Engineer: A histidine sits on a helix of our target, a PadR family transcriptional regulator from Cytophagales, near a hydrophobic patch and a basic strand.

The target sequence: MIETRLGDFEETVMLIVGILGDAEAYAFRIAKAFEQRTGRSISIGAVHSTLDRLETKGFVRSSLKNATSERGDRKKRIFVITALGKRVLKESMEFKVQLWKEYPAFAGKLGLTE

The starting 87-residue minibinder: DDEEDEDNGGLAPIYMIIFIILIPIAIKLYKKVKDPKIKIKFDDYMDFILDQIKEAKKGKKFNKKKYENTLNNIIELIKLLIDYLNQ

The predicted pose of the binder on its target:
Amino acid sequence: MIETRLGDFEETVMLIVGILGDAEAYAFRIAKAFEQRTGRSISIGAVHSTLDRLETKGFVRSSLKNATSERGDRKKRIFVITALGKRVLKESMEFKVQLWKEYPAFAGKLGLTE
Amino acid sequence: DDEEDEDNGGLAPIYMIIFIILIPIAIKLYKKVKDPKIKIKFDDYMDFILDQIKEAKKGKKFNKKKYENTLNNIIELIKLLIDYLNQ
């Protein structure tokens, strides 16, 4: 299977889901974390669409949790990365790292030990 | 009169008026929604939008990008609700 194509936004969302961890990865928190870490404004709809695509591909899964917030009648759709999603993300990151190591002028300019 | 580009902060009241008009429209559309998944999306949008407004008002400097992004999120929410209701 050659489904190793993750768009930049998909990779970032998956990383943020993993960073947020248990019971924290719902769209509002993912969007806030994205803005805080990148300094870029974001569409909350893009986050929702991306999470839906990732779930359809089997890279994340979701479950519903009742909110205990002040609004009382809210449910949160909590996402976790699946084993498949972790593998795809790891392969994507390792591929980019490999290409970066093959970029002699760039690697030398960064002062990498090797 | 020298008008001109007043301080960008002069735009904040205009954006707030737009929000006061559009957010109630989104709420009226939401009251017709039955699908729990759409209700969850609405809550995420509304929480994000309200938080953006709070953050924009806390800033000592006017941040036009935050107001524009907030407006875009509101418009997207209204489109989402209209698309759902037209199914």
């Amino acid at each position: 299977m050659i489904e190793t194509r993750l768009g930049d936004f998909e990779e970032t969302v998956m990383l943020i889901v993993g960073i947020l961890g248990d019971a924290e990865a719902y769209a509002f928190r993912i969007a806030k974390a994205f803005e805080q870490r990148t300094g870029r404004s974001i569409s909350i709809g893009a986050v929702h669409s991306t999470l839906d695509r990732l779930e359809t591909k089997g890279f994340v899964r979701s479950s519903l949790k009742n909110a205990t917030s002040e609004r009382g009648d809210r449910k949160k759709r909590i996402f976790v990365i699946t084993a498949l999603g972790k593998r795809v993300l790891k392969e994507s990151m390792e591929f980019k790292v490999q290409l970066w190591k093959e970029y002699p002028a760039f690697a030398g300019k960064l002062g990498l030990t090797e | 009169d020298d008008e001109e580009d007043e301080d960008n902060g002069g735009l904040a009241p205009i954006y707030m008026i737009i929000f006061i008009i559009l957010i109630p429209i989104a709420i009226k559309l939401y009251k017709k929604v039955k699908d729990p998944k759409i209700k969850i999306k609405f809550d995420d949008y509304m929480d994000f939008i309200l938080d953006q407004i709070k953050e924009a008002k806390k800033g000592k400097k006017f941040n036009k990008k935050k107001y524009e992004n907030t407006l875009n999120n509101i418009i997207e929410l209204i489109k989402l609700l209209i698309d759902y209701l037209n199914q």

How do they meet?

Analyst: The structures and binding changes here all come from computer prediction, not laboratory measurement. The binder's second helix sets Lys41, Asp44 and Tyr45 against that histidine, target His48, and lays Phe48 across the patch around target Phe28 and Ile44. Its third helix meets the target from Ser41 to Ile44.

Engineer: Each candidate alters the incumbent, the best binder so far. What does Asp44Tyr/Tyr45Phe do?

Analyst: It is predicted to be deleterious, so the starting design stays. Binder Tyr44 lies against target Ala27, Phe28 and Ala31, giving up the aspartate's hydrogen bond to target His48. Binder Phe45 keeps the tyrosine's neighbours, which makes position 44 the likelier cause.

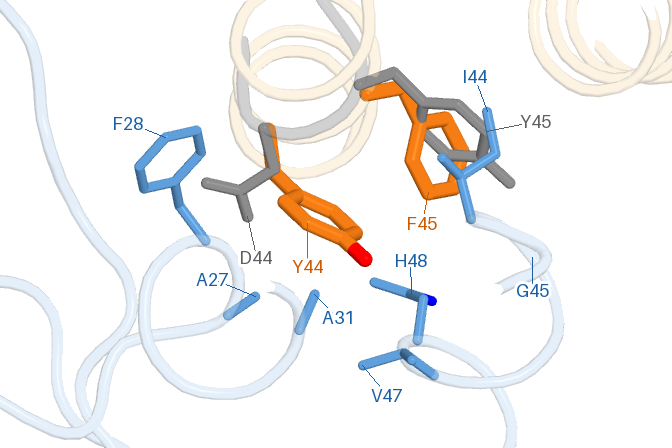
Asp44Tyr/Tyr45Phe near target Ala27, Phe28 and His48, with old side chains gray, new ones orange and target residues blue. These views use one predicted model apiece and draw its polar contacts as dashes; the text counts only contacts that most of the models share.

Engineer: What about Pro36Glu/Tyr45Phe?

Analyst: That pair is predicted to be beneficial and becomes the incumbent. Binder Pro36 has no lasting contact, whereas Glu36 forms a salt bridge with target Lys75. Binder Phe45 still meets target Ile44, Gly45 and His48. An acid facing the basic strand plausibly helps, though neither substitution is tested alone.

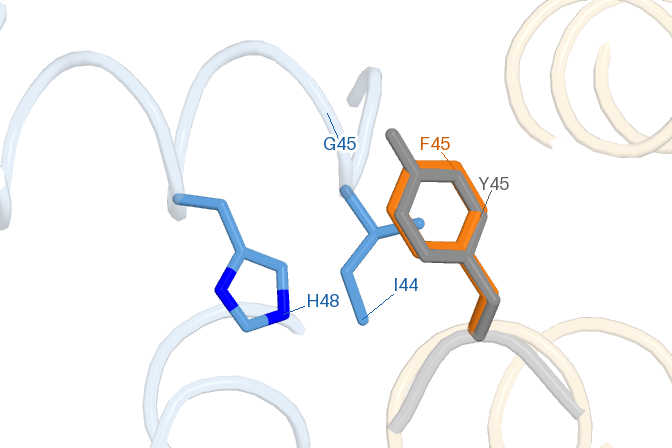
Tyr45Phe beside target Ile44, Gly45 and His48.

Engineer: How does Asp43Ser/Asn69His compare?

Analyst: It is predicted to be strongly deleterious. Binder position 43 trades its salt bridge with target Arg74 for a hydrogen bond. Binder Asn69 touches target Ser41 and hydrogen-bonds to the backbone of target Ile42, but histidine only grazes Ile42. Binder Asp44 also loses its bond to target His48, so several polar losses may add up.

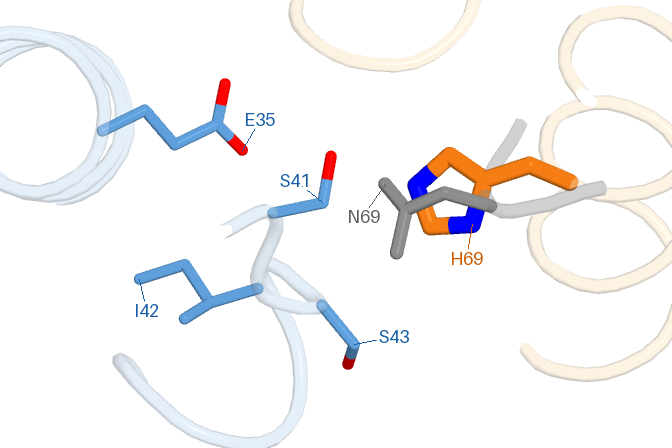
Asn69His near target Ser41, Ile42 and Ser43.

Engineer: And Ile40Val/Asp43Gln?

Analyst: This candidate is predicted to be deleterious. Binder Val40 keeps target Leu64 and Lys75 and adds Lys76 and Arg77, while binder Gln43 hydrogen-bonds to target Arg74 and the Lys75 backbone. However, the salt bridges from binder positions 36 and 43 disappear, as does binder Asn69's backbone bond. The gains, including a bridge from binder Asp47 to target Arg74, apparently fall short.

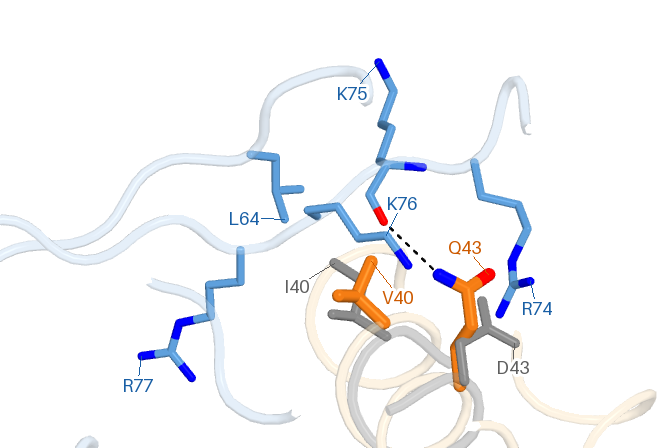
Ile40Val/Asp43Gln with target Leu64 and Arg74 through Arg77.

Engineer: What happens with Glu36Ile/Asp43Trp?

Analyst: The change is predicted to be neutral, and the incumbent stays. Binder positions 36 and 43 lose their bridges to target Lys75 and Arg74, but the tryptophan rests against both residues, and binder Asp47 picks up Arg74. Aromatic rings suit long cationic side chains, which may offset the lost charges.

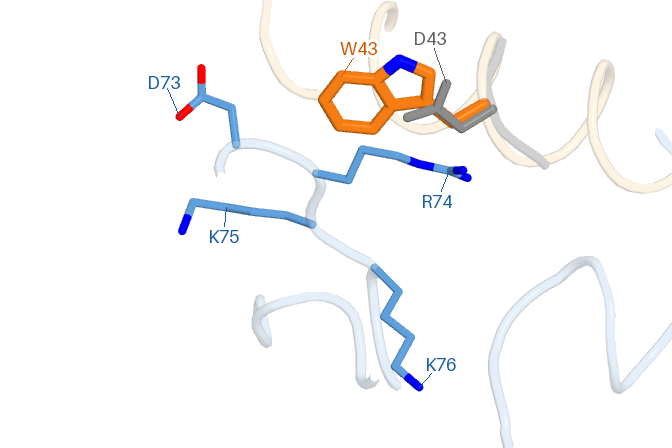
Asp43Trp beside target Arg74 and Lys75.

Engineer: How does Phe45Arg/Gly59Ala fare?

Analyst: It is predicted to be beneficial, and both substitutions carry forward. Binder Arg45 leaves target Gly45 but stays against Ile44 and His48, adding a hydrogen bond to the histidine that phenylalanine cannot make. Binder Asn73 gains a bond to the target's Ile42 backbone. Binder Ala59 has no lasting target contact but might stiffen its loop, so the credit cannot be divided.

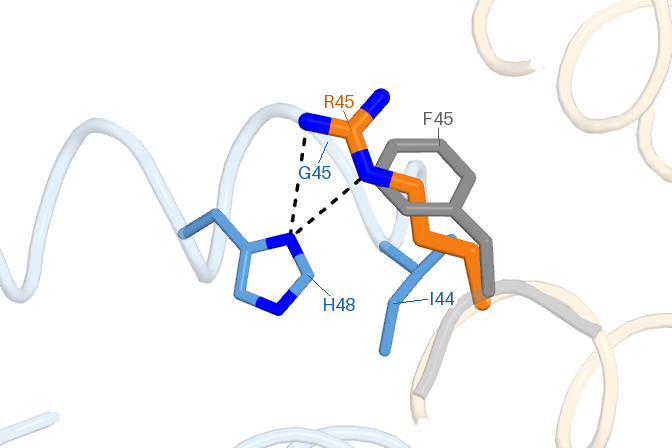
Phe45Arg with target Ile44, Gly45 and His48.

Engineer: What of Tyr30Ile/Asp51Phe?

Analyst: Together they are predicted to be strongly deleterious. Binder Phe51 touches target Phe28 and Lys32 but cannot keep the aspartate's salt bridge to that lysine, and binder Arg45 lets go of target His48. Position 30, in the binder's first helix, stays off the target, so any effect there is probably through the fold.

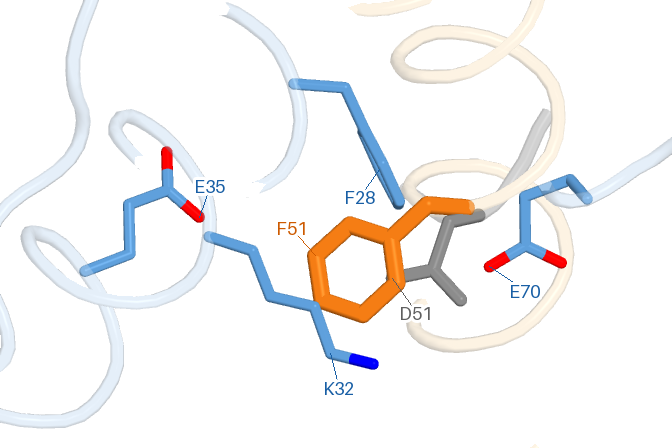
Asp51Phe near target Phe28, Lys32 and Glu35.

Engineer: And Phe42Tyr/Asp44Asn?

Analyst: That candidate is predicted to be strongly deleterious. Neither ring at binder position 42 engages the target. In the incumbent, binder Asp44 bonds to target His48 and pairs with target Lys76, whereas asparagine bonds to the target's Phe28 backbone. Binder Arg45 and Asn73 lose hydrogen bonds too. Since asparagine is about aspartate's size, the charge may be what matters.

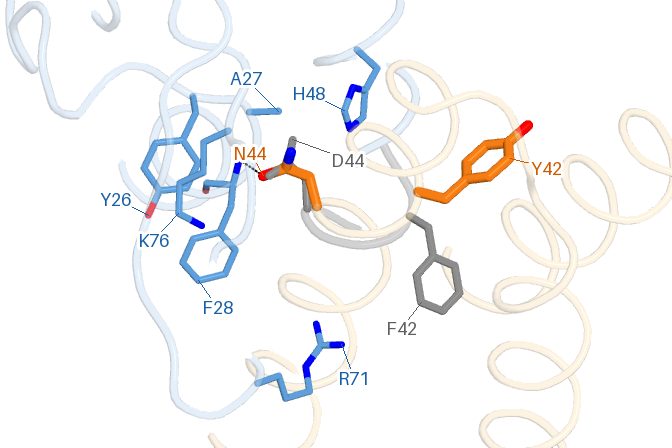
Phe42Tyr/Asp44Asn with target Phe28, His48 and Lys76.

Engineer: What does Arg45Gln/Phe48Met give?

Analyst: It is predicted to be strongly deleterious. Binder Gln45 keeps target Ile44 but loses His48. Binder Met48 covers less of the patch than the ring, missing target Glu35 and Ile42, and binder Asn69 comes away from the target loop. Either substitution could be responsible.

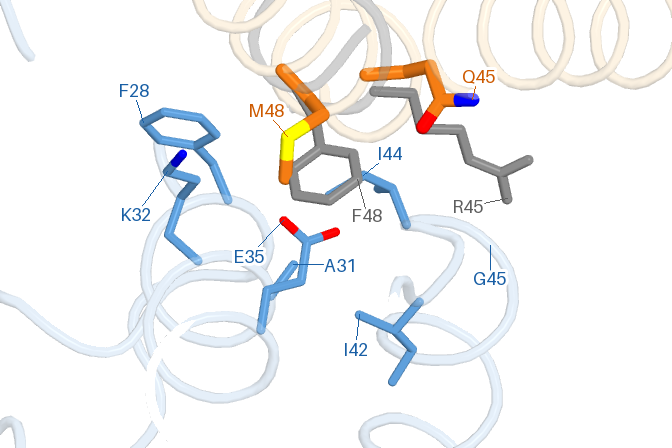
Arg45Gln/Phe48Met near target Phe28, Lys32, Ile42 and Ile44.

Engineer: How about Asp47Met/Phe48Ile?

Analyst: The pair is predicted to be strongly deleterious. The binder cannot be placed reliably, so its new contacts are unknown. The substitutions remove binder Asp47, which bridges to target Arg71 and Lys76, and the broad ring covering the patch. Losing both plausibly unseats the helix.

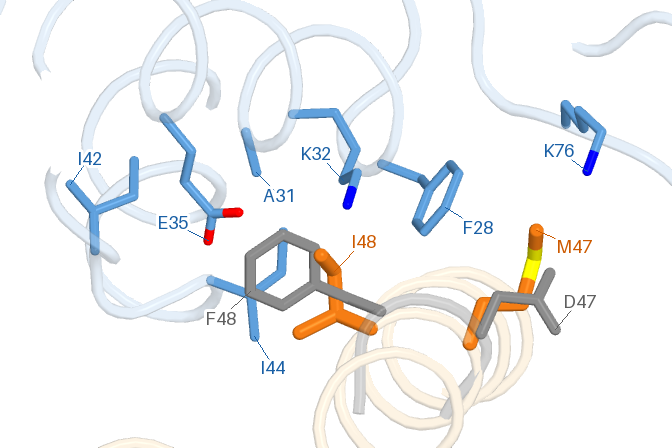
Asp47Met/Phe48Ile with target Phe28, Ile44 and Lys76.

Engineer: What follows from Ile40Met/Asp44Met?

Analyst: This is predicted to be strongly deleterious. Binder position 40 shifts from target Lys75 to Leu64, Lys76 and Arg77. Binder Met44 touches target Tyr26, Phe28, His48 and Lys76, but without the aspartate's hydrogen bond or salt bridge. Wider nonpolar contact seems a poor exchange for those polar links.

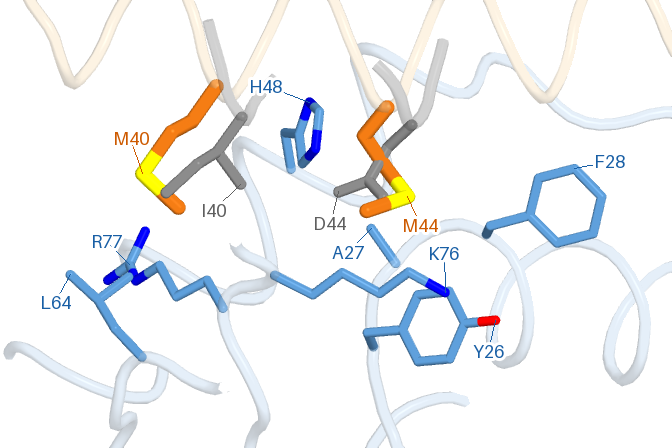
Ile40Met/Asp44Met among target Phe28, His48, Leu64 and Lys76.

Engineer: And Asp43Tyr/Phe48Arg?

Analyst: It is predicted to be strongly deleterious, with no trustworthy arrangement of the complex. The binder gives up its acid facing target Arg74 and puts a charge where its ring meets the hydrophobic patch. The latter is the likelier problem, since an earlier candidate tolerates an aromatic at binder position 43.

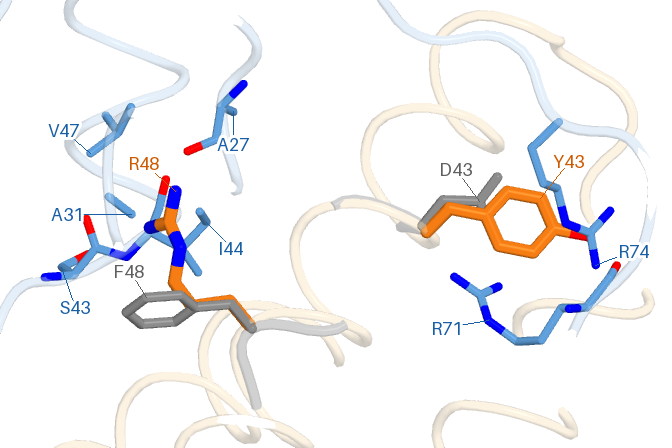
Asp43Tyr/Phe48Arg laid onto the earlier design's pose, near target Ala31, Ile44 and Arg74.

Engineer: Where does Tyr30Phe/Ile40Leu land?

Analyst: It is predicted to be neutral and is not kept. Binder position 30 remains off the interface, and binder Leu40 meets target Lys75 as isoleucine does. Binder Asp44 loses its hydrogen bond to target His48, suggesting that this bond alone is not decisive.

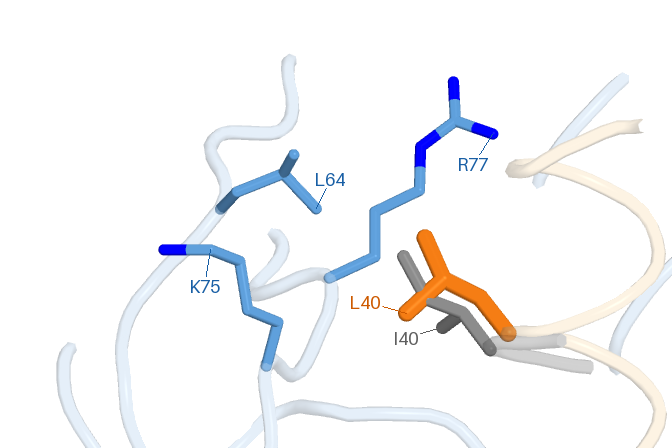
Ile40Leu beside target Leu64, Lys75 and Arg77.

Engineer: What about Glu36Lys/Asp44Leu?

Analyst: That combination is predicted to be strongly deleterious, and the docking is too uncertain to show contacts. In the incumbent, binder Glu36 touches target Lys75 and binder Asp44 pairs with target Lys76. Removing both acids and adding a lysine probably suits that basic strand badly.

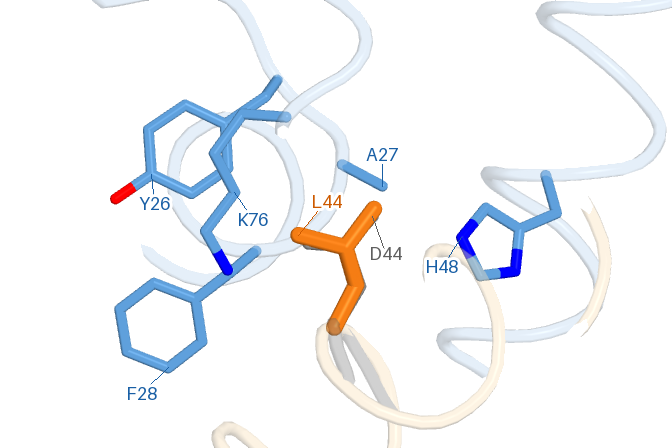
Asp44Leu laid onto the earlier design's pose, with target Ala27, His48 and Lys76.

Engineer: How does Phe42Met/Glu55Arg do?

Analyst: It is predicted to be strongly deleterious. Binder Glu55 bridges to target Lys32 while sitting near the like-charged Glu35, and Arg55 bridges to that glutamate instead. This reasonable-looking swap does not explain the result. Binder Asp44 and Arg45 both lose their bonds to target His48, perhaps because replacing binder Phe42 disturbs the helix's internal support.

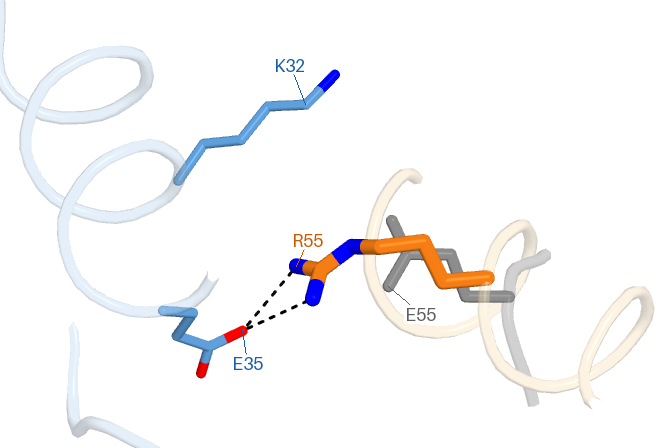
Glu55Arg with target Lys32 and Glu35.

Engineer: And Asp44Asn/Asn69His?

Analyst: This candidate is predicted to be strongly deleterious. Binder Asn44 again turns from target His48 and Lys76 to the Phe28 backbone. Binder His69 keeps target Ser41, but both it and binder Asn73 lack the bonds to the target's Ile42 backbone. Both helices appear to lose grip.

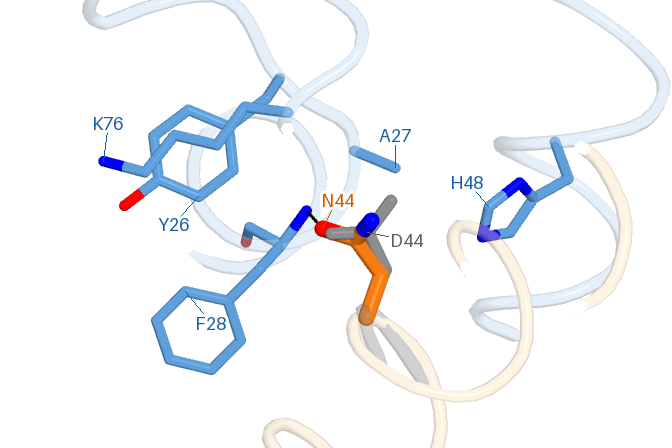
Asp44Asn near target Ala27, Phe28, His48 and Lys76.

Engineer: What does Arg45Tyr/Asn69Val do?

Analyst: It is predicted to be deleterious. Binder Tyr45 rests on target Ile44, Gly45 and His48 without arginine's hydrogen bond. Binder Val69 touches target Ser41 and Ile42, but its side chain cannot bond to the backbone, and binder Lys41 loses its bridge to target Asp52. Those polar losses may explain the decline.

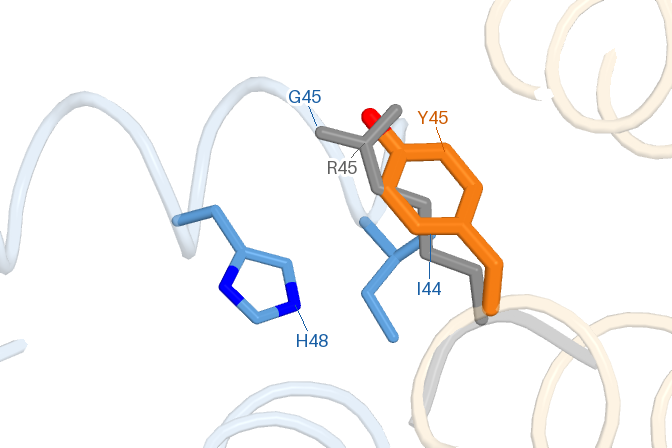
Arg45Tyr beside target Ile44, Gly45 and His48.

Engineer: Which design comes out best overall?

Analyst: The one carrying Pro36Glu/Tyr45Arg/Gly59Ala. Relative to the start, that set is predicted to be strongly beneficial, and its interface is modelled with confidence.

Its sequence: DDEEDEDNGGLAPIYMIIFIILIPIAIKLYKKVKDEKIKIKFDDRMDFILDQIKEAKKAKKFNKKKYENTLNNIIELIKLLIDYLNQ

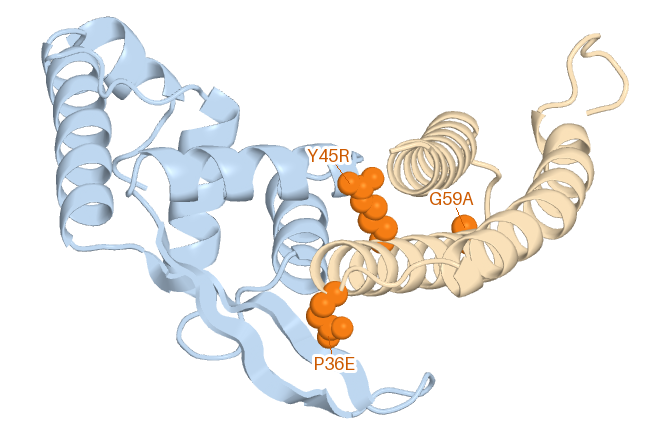
The whole final complex, with the target pale blue, the binder pale orange and side chains that differ from the start as orange spheres.

Engineer: So what does this target want from a binder?

Analyst: The predictions favor an aromatic centre surrounded by matched polar groups, though paired substitutions make each position's role an inference. On the binder's second helix, that means phenylalanine at 48 for the hydrophobic patch, aspartate at 44 for target His48 and Lys76, and arginine at 45 to lie along target Ile44 and bond to His48. On its third helix, asparagines at 69 and 73 hold the target's backbone.

Acids at binder positions 36, 43 and 47 complement the basic stretch from target Arg71 to Lys76, while binder Asp51 pairs with target Lys32 and binder Lys41 with target Asp52. The strand-facing edge has some latitude, since binder Ile36, Leu40 and Trp43 appear in neutral candidates.

The predictions disfavor every candidate that replaces binder Asp44, Phe48 or Asn69, and most that trade polar links for nonpolar bulk. They also suggest caution with binder Phe42, which may support the fold without touching the target.